# Changing a nanobody against a CHC2-type zinc finger protein

The target was a zinc finger CHC2-type domain-containing protein from *Streptosporangium minutum*.

Target sequence: MLRRRPHDRTRPAQERLTHEGITVINTFSDREIFLIQRASPIDGIVSDYVPLHRTDDGHLAGPCPFQPKDSTHEIKVLPQRGLWICFGCVDGGDVIGFIRKRHNLTYVQAAERLLRELDDVR

Starting nanobody, numbered sequentially along the chain: QVKLEESGGGSVQAGGSLRLSCAASGHISSNSVMGWFRQVPGKEREGVARILLGGGDTWYADSVRDRFTISQDNAKNTVYLQMNSLKLEDTAIYYCTLSNLSGGSYFRDLAVWGQGTQVTVSS

The two are predicted to dock like this:
Amino acid sequence: MLRRRPHDRTRPAQERLTHEGITVINTFSDREIFLIQRASPIDGIVSDYVPLHRTDDGHLAGPCPFQPKDSTHEIKVLPQRGLWICFGCVDGGDVIGFIRKRHNLTYVQAAERLLRELDDVR
Amino acid sequence: QVKLEESGGGSVQAGGSLRLSCAASGHISSNSVMGWFRQVPGKEREGVARILLGGGDTWYADSVRDRFTISQDNAKNTVYLQMNSLKLEDTAIYYCTLSNLSGGSYFRDLAVWGQGTQVTVSS
């Protein structure tokens, strides 16, 4: 079961962001982030946005969801490493990074979105 | 802090070959992509070739596919670009790049760039 730490429920993220642009942008502990990542497999999450097919190297690939439809860019997904990569975009990351980029969110907002999706299934 | 040290550039006759090297020093994430961009003065930089360290996944621009080969020496954090059948249009400044794909607790897309090495192809 993935949860925010108890004290995070009583403090708005804004209070943690009062330092001069040095962003404490993460209201989740490192353990909470790890559990969100583990519960949100990159291949399952990406496949909700674009069709994925298996490639000869044992990874997955599909159309890049960050580019116009007439783009030739592909997204590659490496489930065992928890990574996505678009070499054409020169971009990549983990599942939280994918959601952040796909929906133009902050890191914390992307993590919160993934956590809500887990709770909704349960 | 990561530093990139490029070598292997120079002048060559069309149809010839060159091999570029790029060594990364400092702490290198296990989820790093290294590769090459090139730039002709007055034009936009374009990607040439990239490789996922450790995994071996590669990418090539269509203009260089089948002529250029990117490879890695995992023990040395070094990538090589073998450039065969060079053409006049391959003349450019070639920049080595390193990008870390770690997503940890923070968002970040950070690329490190080398100083560039000139490749000149003449007829």

All structures and binding outcomes here are computed predictions, and none was tested experimentally.

## Design 1

G103→Y + G104→P left computed binding about level. Both CDR3 glycines had grazed target D94 and Y107. The tyrosine packed against target I33 and Y107, while the proline made no lasting contact. The added packing brought no net benefit, and the starting nanobody remained the parent sequence.

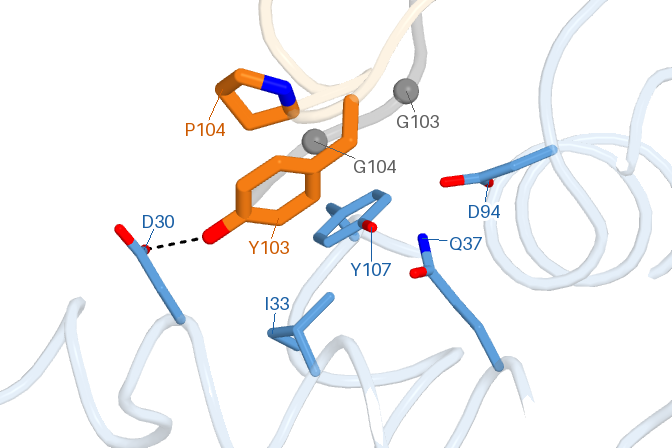
G103→Y + G104→P near target I33, D94 and Y107, with old side chains gray, new ones orange and target residues blue. In every panel, a dashed line is a polar contact in that particular model; the text follows the consensus of the predictions, so the two can differ.

## Design 2

G54→V + Y106→K + F107→L came out behind in the prediction and was dropped. In CDR2, V54 pressed against target R81, and binder S30 and N31 lost their hydrogen bonds to that arginine, suggesting crowding. Binder V33 also left target F87. CDR3 positions 106 and 107 had no stable contacts before or after.

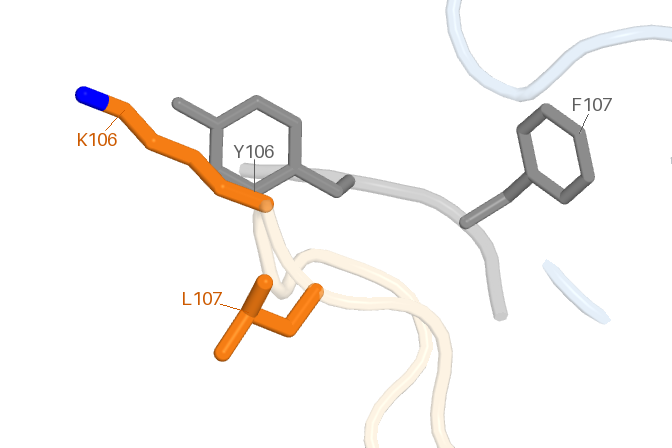
Y106→K + F107→L, with the old binder overlaid on the new pose and no target residue close enough to draw.

## Design 3

S102→E + L110→Y scored above the parent sequence in the model and replaced it. Neither CDR3 position touched the target consistently, before or after, so the contacts did not explain the gain.

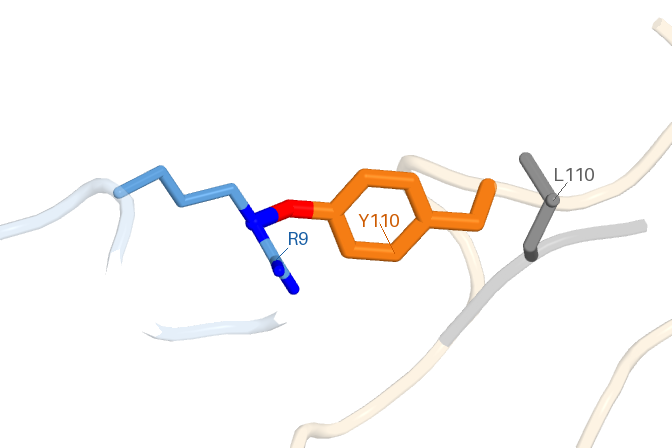
L110→Y near target R9.

## Design 4

With D57→I + G103→L + G104→A, computed binding went up, and all three were kept. In CDR2, binder D57 had formed a hydrogen bond to target H59 and a salt bridge to K76, but sat near the target's own D57. Isoleucine removed that like-charge pairing and packed on target H59, L78 and F87.

L103 and A104 made little contact, but the binder shifted: its S105 hydrogen-bonded to target D94, and its F107 reached target I22. No single change could be credited.

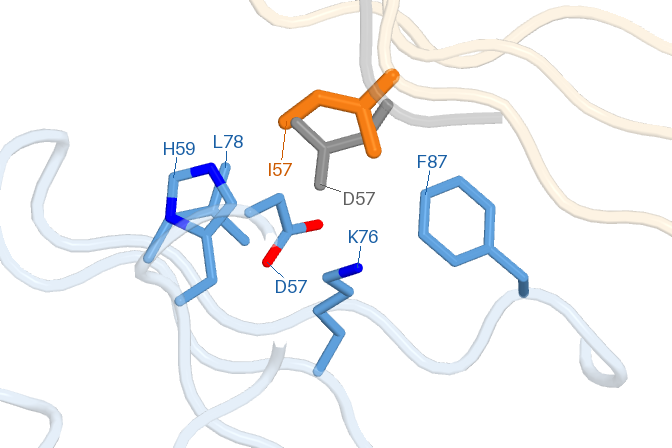
D57→I among target D57, H59, K76, L78 and F87.

## Design 5

I57→D + A104→G fell far behind in the prediction and was discarded. Aspartate recovered its polar bonds, along with its unfavorable neighbor, target D57. Although G104 gained a backbone hydrogen bond to target D94, the pose moved, and binder S105, Y106 and F107 lost contacts. Renewed repulsion or a more flexible CDR3 could have been responsible.

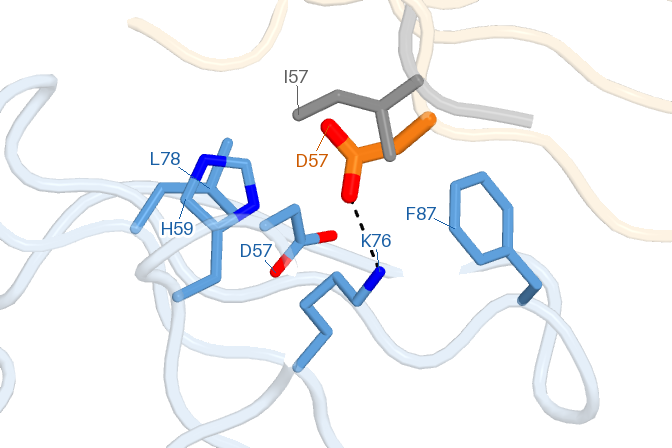
I57→D beside target D57, H59 and K76.

## Design 6

S99→T + R108→G was more likely to bind, by the model, and became the parent sequence. In CDR3, R108 had hydrogen-bonded to target N104 but lay close to the positive target R100. Glycine gave up the bond and removed the charge, plausibly a worthwhile trade. T99 newly brushed target V90, and the pose adjusted.

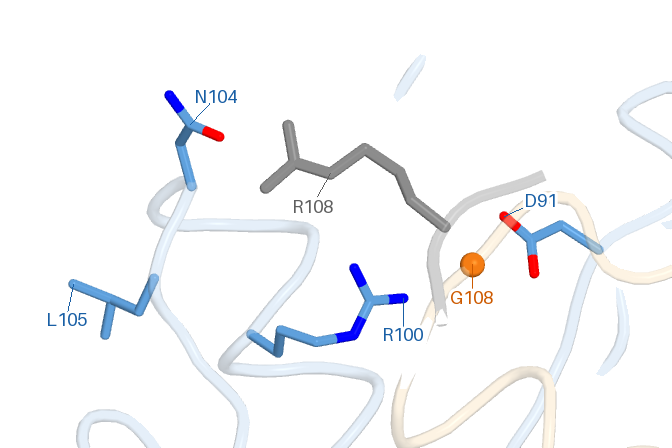
R108→G near target D91, R100 and N104.

## Design 7

Computed binding went down with L101→F + F107→M, so neither CDR3 change stayed. F101 kept leucine's contacts with target L83, I85 and G92 and added D91 and G93. However, the pose shifted, and M107 lacked the phenylalanine's packing on target I22 and V24. That loss may have outweighed the wider contact at 101.

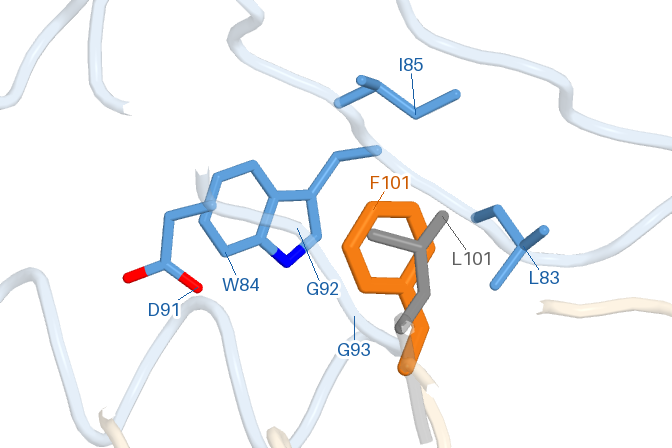
L101→F against target L83, I85 and D91 to G93.

## Design 8

L53→F + L103→Q scored below the parent sequence in the model and was set aside. CDR2 position 53 lost its backbone hydrogen bond to target R81, and the polar Q103 lost leucine's packing on target H19. As the binder moved, its L52 left target R81 and its F107 left target I22, so both loops gave up contacts.

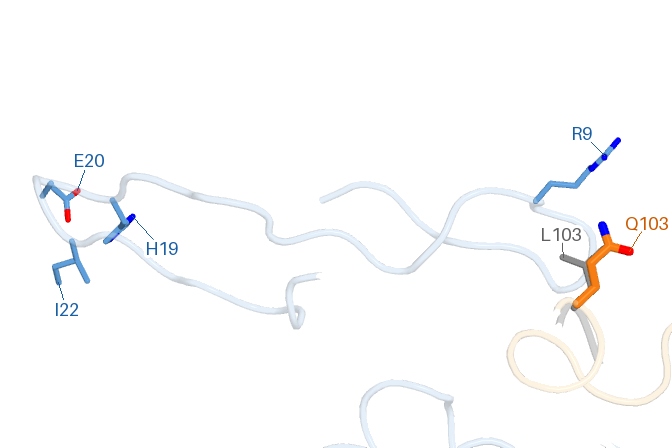
L103→Q near target H19, E20 and I22.

## Design 9

I57→N + T99→S + G108→R was much less likely to bind, by the model, and was rejected. N57 hydrogen-bonded to target D57 and still packed on F87, but no longer on H59 or L78. The other changes undid design 6, withdrawing the light touch on target V90 and restoring a positive charge at 108. The pose shifted, and the cost could not be divided among the three.

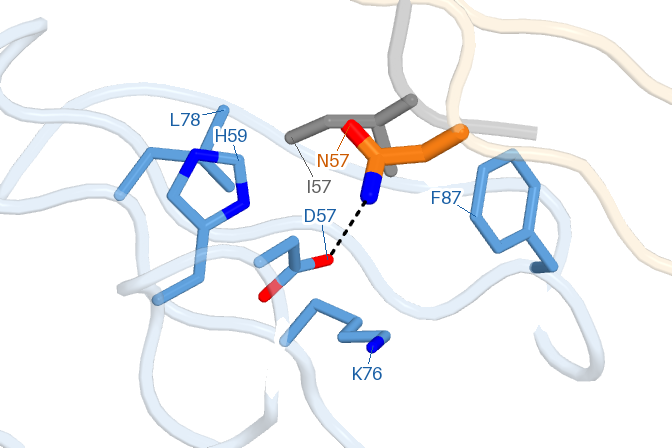
I57→N among target D57, H59, L78 and F87.

## Design 10

R50→L + S105→E + G108→F sent computed binding sharply down, leaving the parent sequence unchanged. In CDR2, L50 kept packing on target F87 and added V90, while F108 found no partner.

The small S105 had hydrogen-bonded to target D94 and R100 and packed on Y107. Glutamate, longer and charged like D94, merely grazed R100. Losing this network probably mattered, and in the altered pose binder F107 also left target I22 and V24.

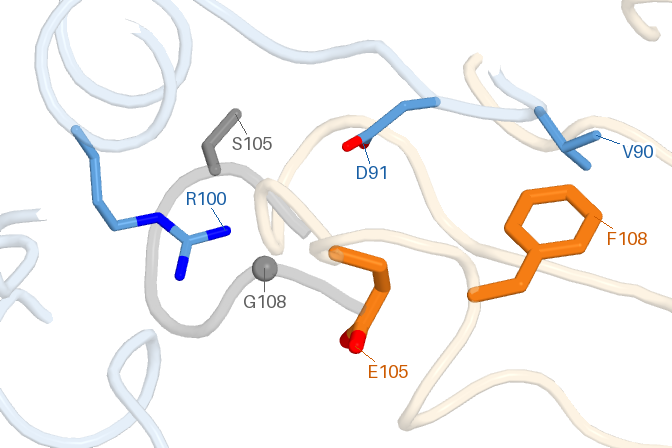
S105→E + G108→F near target V90, D91 and R100, with the old binder overlaid on the new pose.

## Design 11

D109→G + Y110→V came out ahead in the prediction and was carried forward. Binder D109 had sat near the similarly negative target D91, whereas glycine hydrogen-bonded to it through the backbone. V110 packed on target H19, where tyrosine had only skimmed E20 and I22. Binder F107 gained target L17 and H19 as the pose shifted. Less repulsion and less bulk may have let CDR3 settle closer.

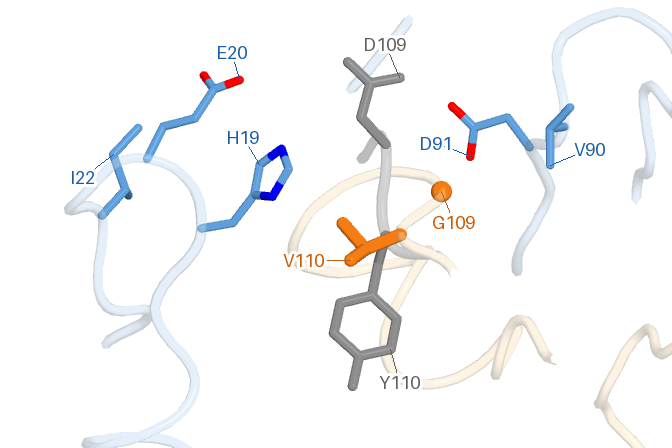
D109→G + Y110→V near target H19, I22 and D91.

## Design 12

R50→L + G55→D scored below the parent sequence in the prediction and was not kept. L50 packed on target F87 as arginine had, and D55 in CDR2 formed a salt bridge with target R81. Yet CDR1 residues S30, N31 and V33 lost contacts with target R81, L83 and F87, respectively. As in design 2, replacing a CDR2 glycine beside R81 may have displaced CDR1.

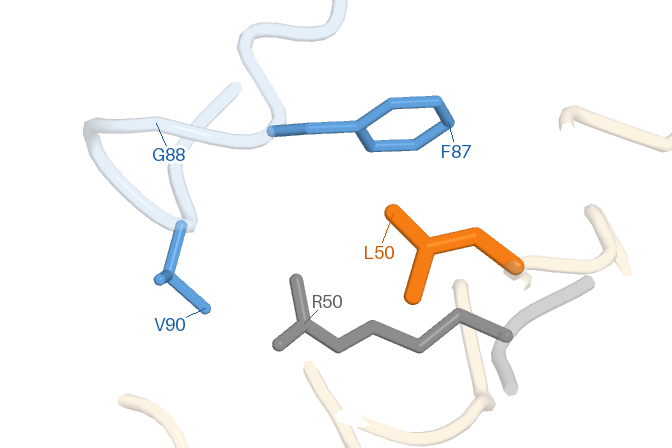
R50→L beside target F87, G88 and V90.

## Design 13

I57→N + T99→V made essentially no difference to computed binding, and the parent sequence stayed. N57 only lightly touched isoleucine's former partners, while V99 brushed target V90 as threonine had. Unless valine compensated, close packing at 57 was dispensable here, suggesting that avoiding a negative charge mattered more.

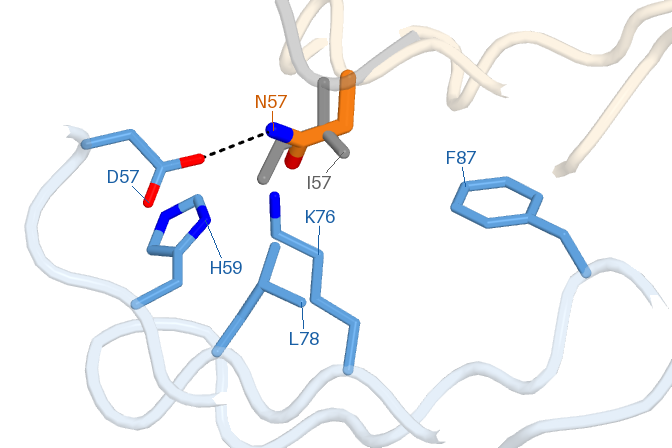
I57→N near target D57, H59, K76, L78 and F87.

## Design 14

S30→Q + V33→R + S105→V came out far behind in the prediction and was abandoned. The model could not place this binder reliably, so its contacts were unknown. The changes struck three anchors at once: binder S30 at target R81, V33 at target F87, and S105 at target D94. Valine, notably, has no hydroxyl for hydrogen bonding.

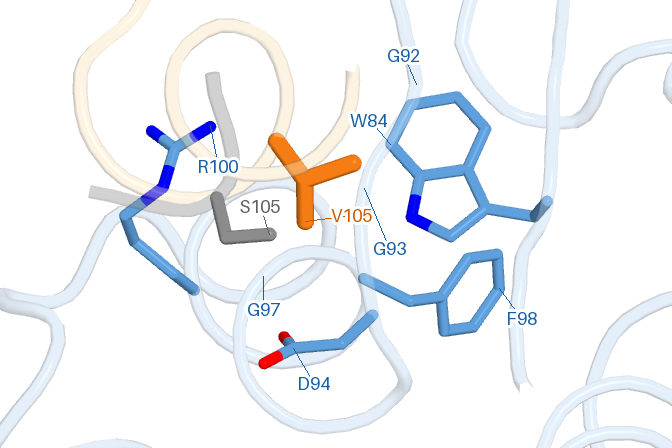
S105→V near target D94, G97 and R100, with the variant overlaid on the earlier design's pose.

## Design 15

With L52→I + W59→M, both in CDR2, computed binding went down, and neither was retained. I52 kept target I85 but exchanged R81 for L78. M59 kept target F87 and added K76 and I85. Despite further gains elsewhere, CDR1 lost the same contacts as in design 12, a likely cost of reshaping the neighboring loop.

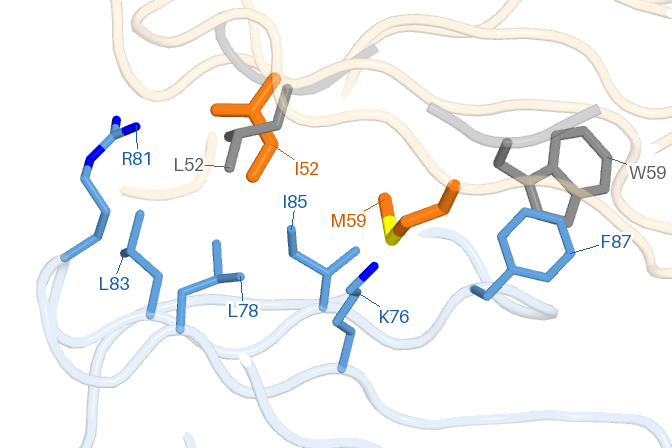
L52→I + W59→M near target K76, L78, R81, I85 and F87.

## What the predictions favor

Design 11 was the best overall, with a confidently modeled interface and predicted binding far above the start. It carried D57→I + S99→T + S102→E + G103→L + G104→A + R108→G + D109→G + L110→V.

Final sequence: QVKLEESGGGSVQAGGSLRLSCAASGHISSNSVMGWFRQVPGKEREGVARILLGGGITWYADSVRDRFTISQDNAKNTVYLQMNSLKLEDTAIYYCTLTNLELASYFGGVAVWGQGTQVTVSS

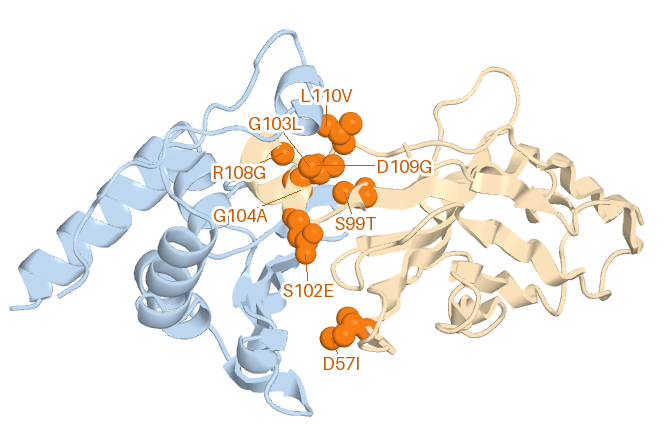
The final complex, with the target pale blue, the binder pale orange and side chains that differ from the start as orange spheres.

The predictions favored covering the target's hydrophobic L83, I85, F87 and V90 with nonpolar surface from binder V33, F37, L52, W59 and L101, plus R50 against F87. Target R81 was held by hydrogen bonds from binder N31 and the backbones of S30 and L53. Position 57 suited an uncharged residue, either isoleucine or, in one setting, asparagine.

In CDR3, the model favored a small hydroxyl side chain at 105 for target D94 and glycines at 108 and 109. Hydrophobic or aromatic residues at 103, 106, 107 and 110 covered target L17, H19, V24 and Y107.

Because changes came in groups, the rules remain inferences. The predictions argued against like charges facing target D57, D91 or R100, against replacing binder G54, G55, R50 or S105, and against new contacts made at the expense of CDR1's hold on the target.